Interviewer: The starting design is a 94-residue minibinder against an HMA domain-containing protein from Pedobacter antarcticus.

Target: MAPLENIETLSLPVLGMTCAACAGSVESIIGSQPGVNKAEVNYATQSVKILFRPDQVQPTTFQKAVQSIGYDLILDTESGKEKQSP

Starting binder: SIVLEIIAKALKDLKEIADLIHKGDKKKAEDAAKEEEKSLKAAKKKVKKAAVKEAGGGGPDSPEAQKIIKDAEAALKNIQKNLKELKKEIEKLN

The two are predicted to dock like this:
Amino acid sequence: MAPLENIETLSLPVLGMTCAACAGSVESIIGSQPGVNKAEVNYATQSVKILFRPDQVQPTTFQKAVQSIGYDLILDTESGKEKQSP
Amino acid sequence: SIVLEIIAKALKDLKEIADLIHKGDKKKAEDAAKEEEKSLKAAKKKVKKAAVKEAGGGGPDSPEAQKIIKDAEAALKNIQKNLKELKKEIEKLN
């Protein structure tokens, strides 16, 4: 059976982005992980949208990568949690 | 992976530059940006060598090595773009 083209999409909060240029760094480190199709930061919502193959990479990898460059990624996937406004 | 470590180091350097800009330390931010330009040129060469090694020794023309190189070069291109934006912010400091 051919590999399924199973691309999942996650949107996760990012902490520590204090400038617009920082958003590019988060996009770069997540997008460099094997199995990631695209990573796109929304600076206004302080979040990143990640398109990835779940059979190749897990969200804990994204968290560790983001932490290694000085930011944080929140992996709480429970629906119903409310983001706080600034 | 050695390639990902090279990329992470470069991104951590960008964070340090951003922090210096936030503190208003123009001179240190300028010096750090100049060093990062040199480091990025070196990183582009290093990722090719590291990618060949990570591809399991199939040589630089192997499909595995070329994929790793292409992905790493795209990441470094984005890092260069981000550095240019930081340099514009440095010029706005007094």
């Amino acid at each position: 059976m051919a590999p399924l083209e199973n691309i999942e999409t996650l949107s996760l909060p990012v902490l520590g982005m204090t400038c617009a240029a920082c958003a590019g760094s988060v996009e770069s480190i997540i997008g460099s992980q094997p199995g990631v199709n695209k990573a796109e930061v929304n600076y206004a919502t302080q979040s990143v949208k990640i398109l990835f193959r779940p059979d190749q990479v897990q969200p804990t990898t994204f968290q560790k990568a983001v932490q290694s460059i000085g930011y944080d990624l929140i992996l709480d996937t429970e629906s119903g949690k409310e983001k706080q406004s600034p | 992976s050695i390639v990902l470590e090279i990329i992470a180091k470069a991104l951590k350097d960008l964070k340090e530059i951003a922090d210096l800009i936030h503190k208003g330390d123009k001179k240190k931010a300028e010096d750090a940006a100049k060093e990062e330009e040199k480091s990025l040129k070196a990183a582009k060469k290093k990722v090719k060598k590291a990618a060949v090694k990570e591809a399991g020794g199939g040589g630089p023309d192997s499909p595995e090595a070329q994929k790793i190189i292409k992905d790493a070069e795209a990441a470094l291109k984005n890092i260069q773009k981000n550095l240019k934006e930081l340099k514009k912010e440095i010029e706005k400091l007094n």

How does it sit?

Designer: On the binder's first helix, Leu11 rests against target Ser25, Ile29 and Ile69, and Lys15 lies along the target loop at Gly70 and Tyr71. Leu86, on the third helix, meets target Ala21. All structures and outcomes here are computed, with no experiment behind them. Each mutant is compared with the parent, the best design so far.

Interviewer: Take Leu11Asp with Ala18Thr. Leu11 covers target Ser25, Ile29 and Ile69, while Ala18 grazes target Cys19 and Cys22.

Designer: Predicted affinity decreases sharply, and the model cannot place the binder reliably. Burying a carboxylate against isoleucines is probably costly, though either mutation could contribute.

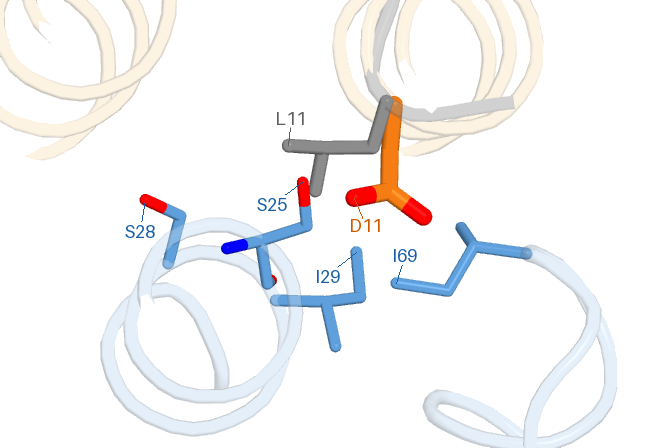
Leu11Asp overlaid on the parent's pose near target Ser25, Ile29 and Ile69, with the old side chain gray, the new one orange and target residues blue. Each close-up shows one of several predicted models, with close polar atoms joined by dashes; a bond that most other predictions lack is treated as absent in the text.

Interviewer: What about Lys15Tyr with Glu89Ile? Lys15 lies against target Gly70 and Tyr71, and Glu89 has no lasting contact.

Designer: The pair scores far below the parent, with no dependable docking. A rigid ring may fit that loop poorly, but the two effects aren't separated here.

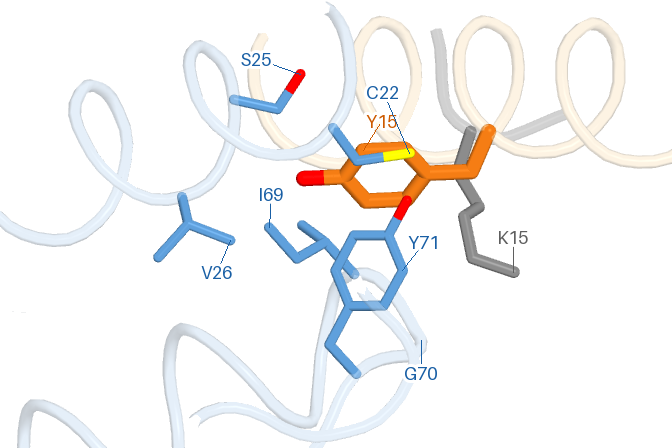
Lys15Tyr near target Ile69, Gly70 and Tyr71.

Interviewer: Asn82, on the third helix, brushes target Ala21, Gly24 and Ser25. What does Asn82Arg do?

Designer: It is expected to hurt. The binder's placement becomes uncertain, so there are no contacts to explain why.

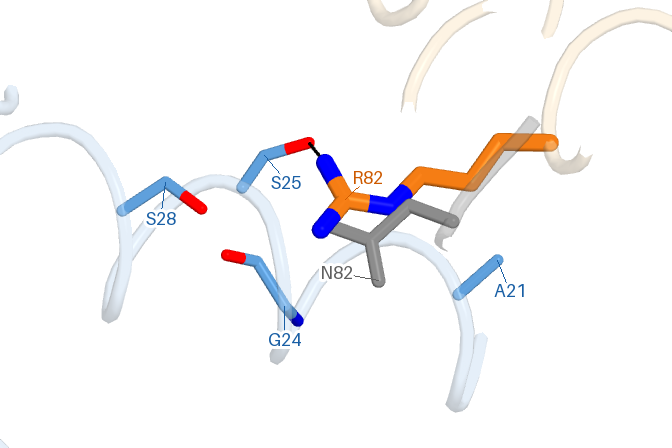
Asn82Arg near target Ala21, Gly24 and Ser25.

Interviewer: And Leu11Phe, where leucine meets target Ser25, Ile29 and Ile69?

Designer: The calculation disfavors it and settles on no clear arrangement. Phenylalanine is hydrophobic too, so shape may matter as well as greasiness.

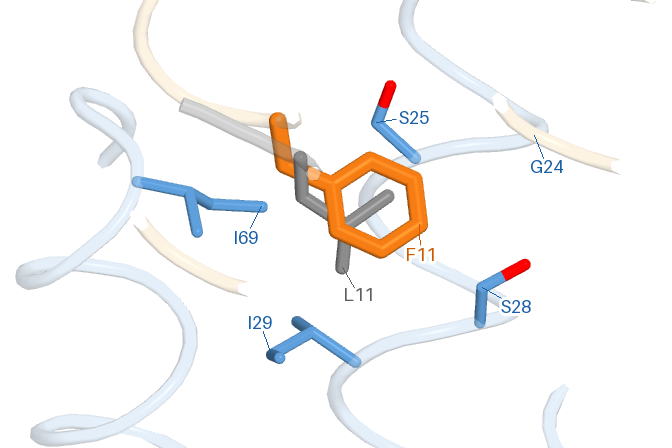
Leu11Phe near target Ser25, Ile29 and Ile69.

Interviewer: Leu14, on the first helix, only skims target Ser25. How does Leu14Phe fare?

Designer: Predicted affinity increases, and this mutant becomes the parent. The ring reaches target Ala21, probably covering a small nonpolar surface that leucine misses.

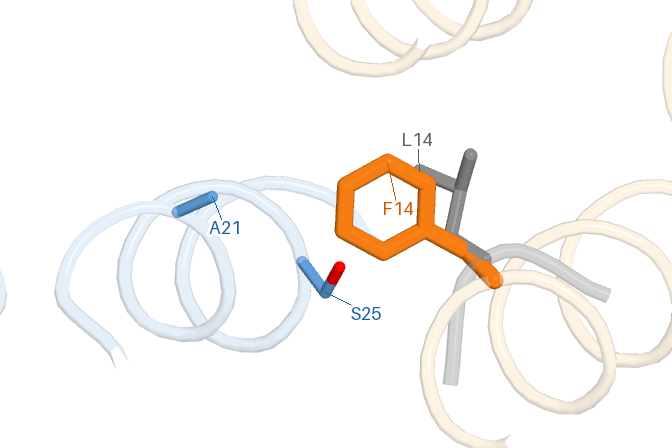
Leu14Phe near target Ala21 and Ser25.

Interviewer: What about Leu4Phe? Leu4, near the binder's N terminus, leans on target Ser32.

Designer: It scores about level with the parent and isn't kept. Phe4 meets target Ile29 and Ala65 instead, apparently trading one contact patch for another of similar worth.

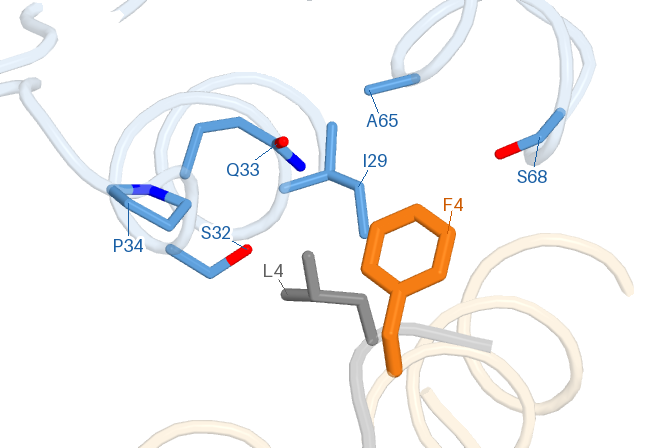
Leu4Phe near target Ile29, Ser32 and Ala65.

Interviewer: And Lys15Tyr alone, replacing the lysine against target Gly70 and Tyr71?

Designer: That is computed to be very unfavorable, leaving no trustworthy complex. Tyrosine therefore does damage without Glu89Ile, perhaps because the loop suits a slender, flexible chain.

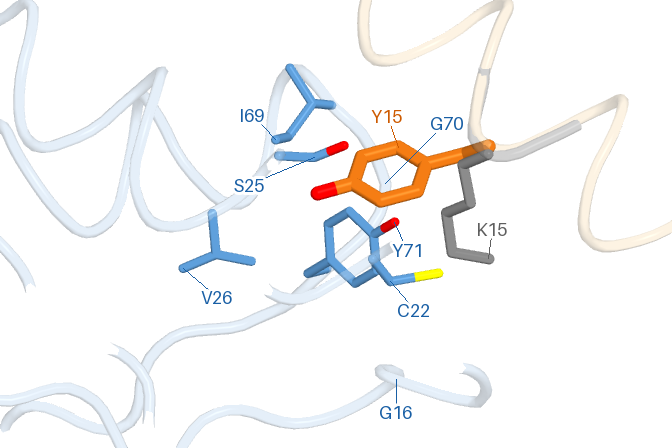
Lys15Tyr overlaid on the parent's pose near target Gly16, Gly70 and Tyr71.

Interviewer: Consider Ala8Ile with Ala75Lys. Ala8 hardly reaches target Ile29, Ser68 and Ile69, and Ala75, on the third helix, grazes target Ser32.

Designer: Together they score above the parent, and both carry forward. Ile8 nestles against those same residues, while Lys75 brushes target Ser28 and Ser32, and binder Leu4 loses Ser32. Fuller hydrophobic packing is a plausible reason, but neither mutation is isolated.

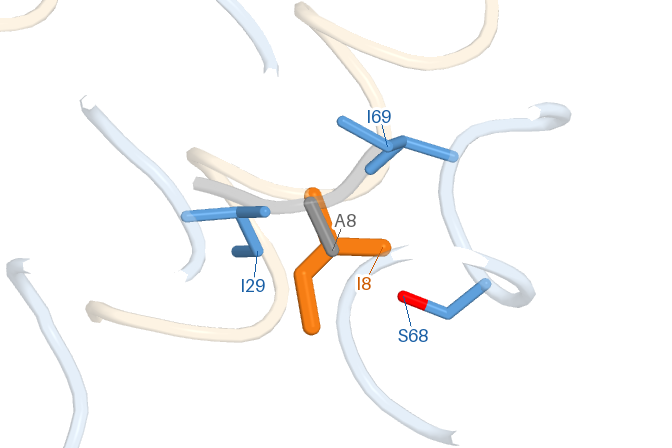
Ala8Ile near target Ile29, Ser68 and Ile69.

Interviewer: What of Phe14His with Leu86Ile? In this parent, Phe14 contacts target Ala21 and Cys22, and Leu86 contacts target Cys19.

Designer: Predicted affinity drops steeply. His14 only skims target Ser25, Ile86 meets Ala21, and binder Lys15 loses a hydrogen bond to the backbone of target Gly70. The smaller, more polar ring may cover this patch badly, though Ile86 could share the blame.

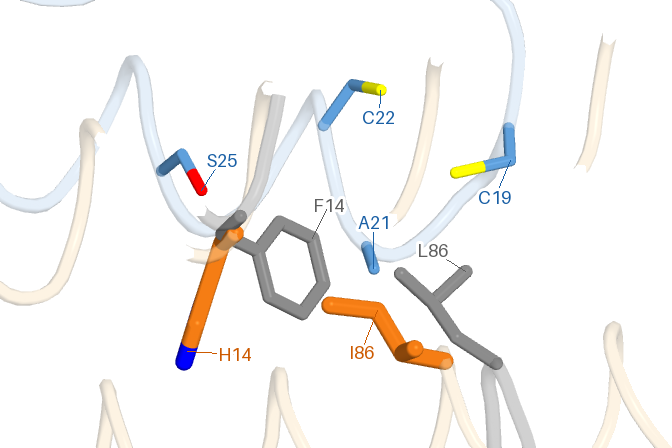
Phe14His and Leu86Ile near target Cys19, Ala21, Cys22 and Ser25.

Interviewer: Asp19, on the first helix, makes glancing contact with target Thr18. What happens with Asp19Tyr?

Designer: It lands far below the parent, without a reliable binding position. So light an original contact doesn't explain so large an effect.

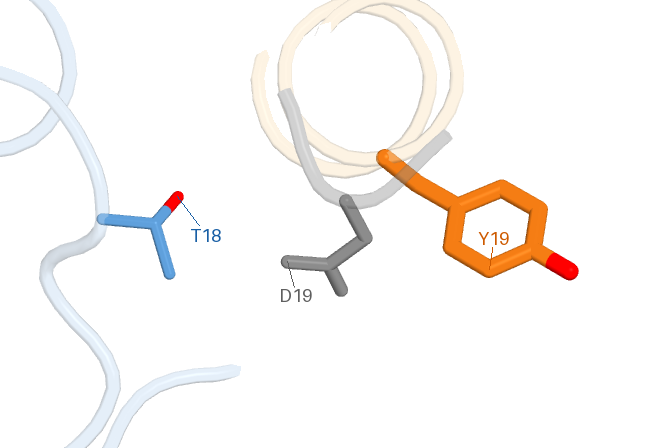
Asp19Tyr near target Thr18.

Interviewer: What does Asn82Arg do in the present parent, where Asn82 rests on target Ala21?

Designer: Here the calculation favors it, giving a new parent. Arg82 lies across target Gly24 and Ser25 and hydrogen-bonds to Ser25 and the backbone of Ala21. Binder Lys75 also settles against target Ser32. The same mutation is disfavored in the starting design, so the intervening changes may position the helix where arginine can use its reach.

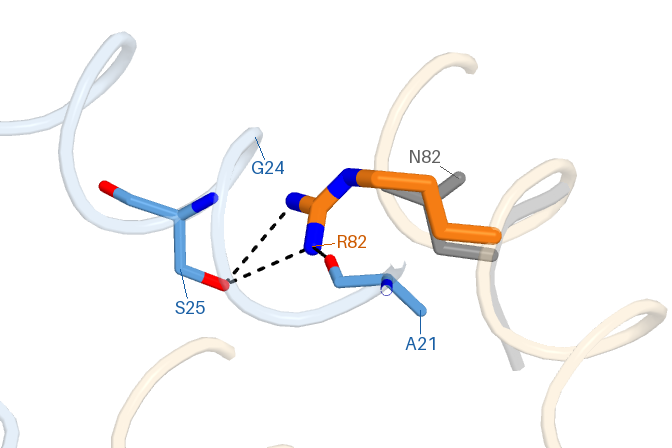
Asn82Arg near target Ala21, Gly24 and Ser25.

Interviewer: Take Ile8Gly with Ala18Leu. Ile8 sits against target Ile29, Ser68 and Ile69, and Ala18 brushes target Thr18, Cys19 and Cys22.

Designer: They are expected to hurt badly, and the docking becomes uncertain. Glycine removes a hydrophobic side chain and tends to loosen helices, while leucine may crowd the cysteines. Either could be responsible.

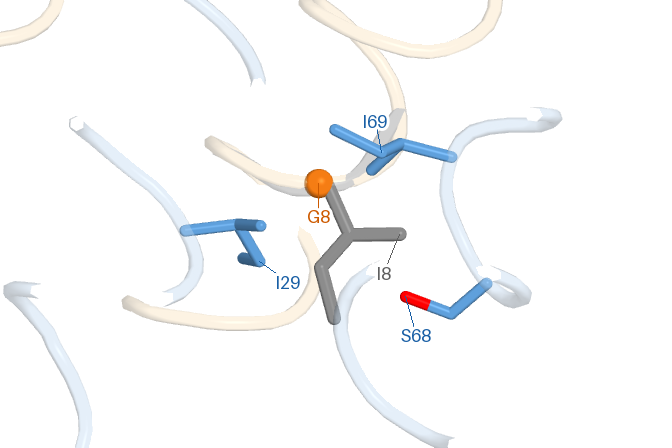
Ile8Gly overlaid on the parent's pose near target Ile29, Ser68 and Ile69.

Interviewer: And Glu5Asn with Arg82Asn? Glu5 has no stable target partner, while Arg82 hydrogen-bonds to target Ala21 and Ser25.

Designer: Predicted affinity decreases. Asn5 stays out of the interface, and Asn82 touches Ala21 without the hydrogen bonds, whose loss is the likelier cause.

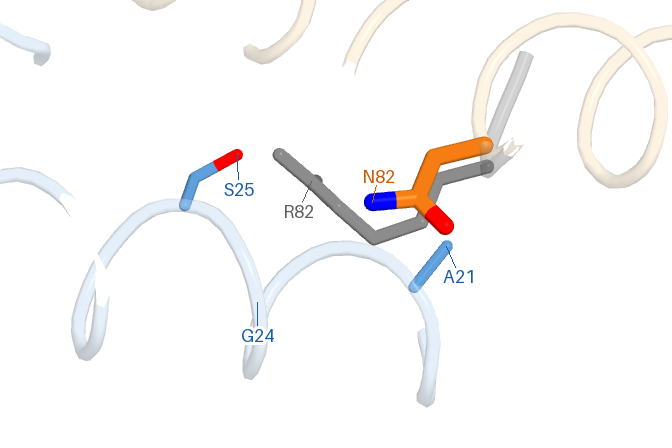
Arg82Asn near target Ala21, Gly24 and Ser25.

Interviewer: Lys75 leans on target Ser32. How does Lys75Gly fare?

Designer: The calculation strongly disfavors it. Gly75 makes no steady contact, Ile8 loses target Ile69, and Arg82 loses its packing against Ser25 and its bond to Ala21. Such scattered losses suggest that glycine unsettles the helix or shifts the whole binder.

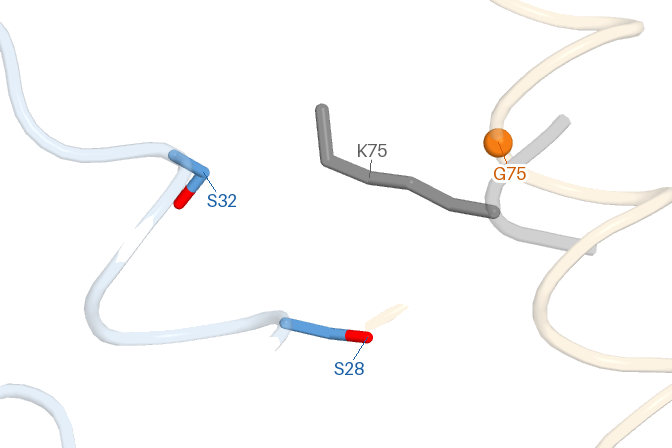
Lys75Gly near target Ser28 and Ser32.

Interviewer: What about Leu11Phe with Arg82Asn? Leu11 covers target Ser25, Ile29 and Ile69, and Arg82 bonds to target Ala21 and Ser25.

Designer: This mutant scores far below the parent. Phe11 keeps leucine's partners and adds target Ser28, while Asn82 merely grazes Ala21 and Gly24. Both mutations appear in other disfavored mutants, so both may contribute. Touching more of the target need not mean fitting it better.

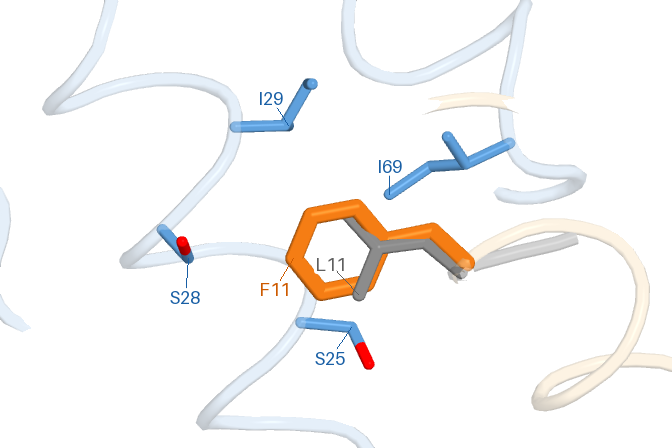
Leu11Phe near target Ser25, Ser28, Ile29 and Ile69.

Interviewer: Consider Ile8Pro with Lys15Arg. Ile8 meets target Ile29, Ser68 and Ile69, and Lys15 meets target Gly16, Gly70 and Tyr71.

Designer: The combination is computed to be highly unfavorable, and no convincing complex emerges. Proline probably disrupts the first helix, so this says little about arginine at position 15.

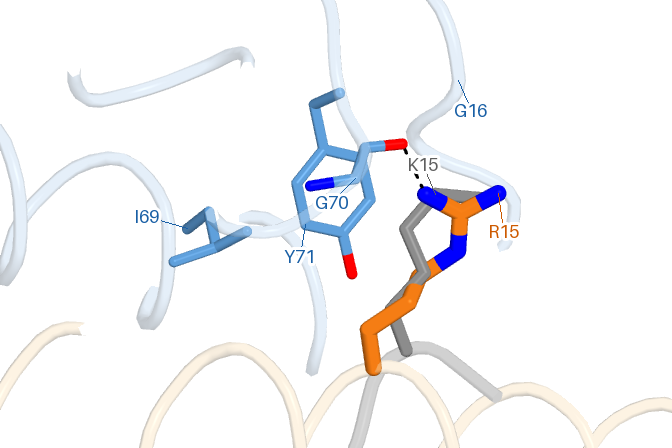
Lys15Arg near target Gly16, Gly70 and Tyr71.

Interviewer: And Arg82Val, replacing the arginine that bonds to target Ala21 and Ser25?

Designer: It is expected to hurt. Val82 contacts Ala21 and Gly24, but its side chain cannot hydrogen-bond, which probably matters. Binder Glu85 gains contact with Ala21, while Phe14 loses it and Ile8 loses target Ser68.

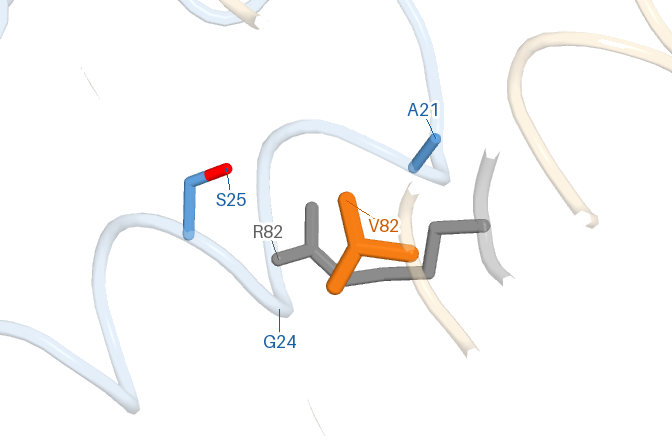
Arg82Val near target Ala21, Gly24 and Ser25.

Interviewer: What does Arg82Lys do at that same site, across target Ala21, Gly24 and Ser25?

Designer: Predicted affinity falls sharply. Lys82 touches only Ala21, without the hydrogen bonds. Binder Lys12, His22 and Lys75 also lose target Ser68, Thr18 and Ser32, respectively. Positive charge alone seems insufficient, and arginine's flat guanidinium group, with its several donors, is probably what fits.

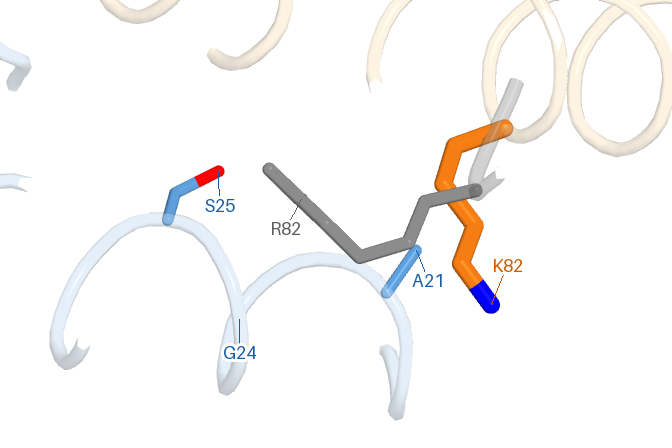
Arg82Lys near target Ala21, Gly24 and Ser25.

Interviewer: Take Asp19Gln with Leu86Val. Asp19 skims target Thr18, and Leu86 rests on target Ala21.

Designer: The pair scores far below the parent, with no secure placement. Valine is shorter and less suited to helices, but both mutants that replace Asp19 fare badly, so the cause stays open.

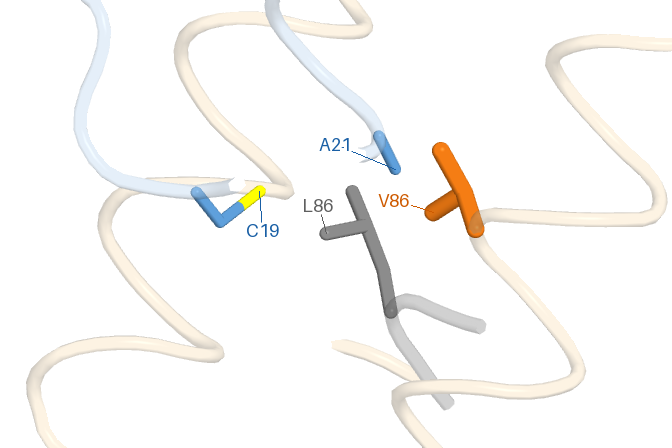
Leu86Val near target Cys19 and Ala21.

Interviewer: Which design is best overall?

Designer: The one carrying Ala8Ile, Leu14Phe, Ala75Lys and Asn82Arg. It scores far above the start, and its interface is predicted with confidence.

Final binder: SIVLEIIIKALKDFKEIADLIHKGDKKKAEDAAKEEEKSLKAAKKKVKKAAVKEAGGGGPDSPEAQKIIKDAEAKLKNIQKRLKELKKEIEKLN

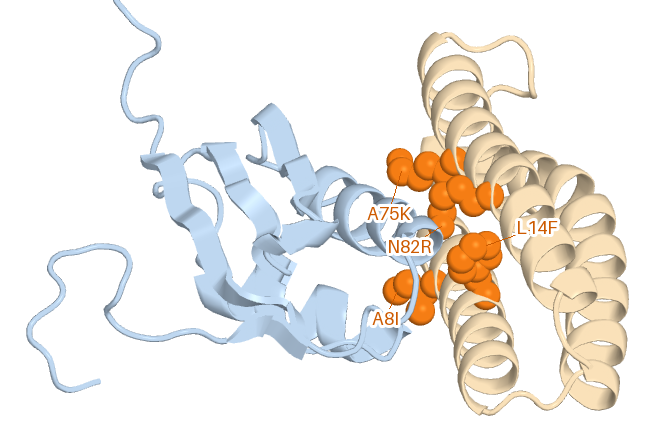
The final complex, with the target pale blue, the binder pale orange and side chains that differ from the start as orange spheres.

Interviewer: What does this target want from a binder?

Designer: On the first helix, the predictions favor aliphatic side chains, Ile8 and Leu11, against target Ile29 and Ile69, an aromatic Phe14 over target Ala21, and a flexible Lys15 along target Gly16, Gly70 and Tyr71. Binder Lys12 adds contact with target Ser68 and Ile69, and His22 with target Thr18.

On the third helix, they favor Lys75 against target Ser32, Leu86 against target Ala21 and, once the other mutations are present, Arg82 hydrogen-bonding to target Ser25 and the Ala21 backbone.

They argue against phenylalanine at binder position 11, tyrosine at 15 or 19, glycine at 75, and lysine or valine in place of Arg82. With less certainty, since these come from paired mutations, they also discourage aspartate at 11, histidine at 14, and glycine or proline at 8.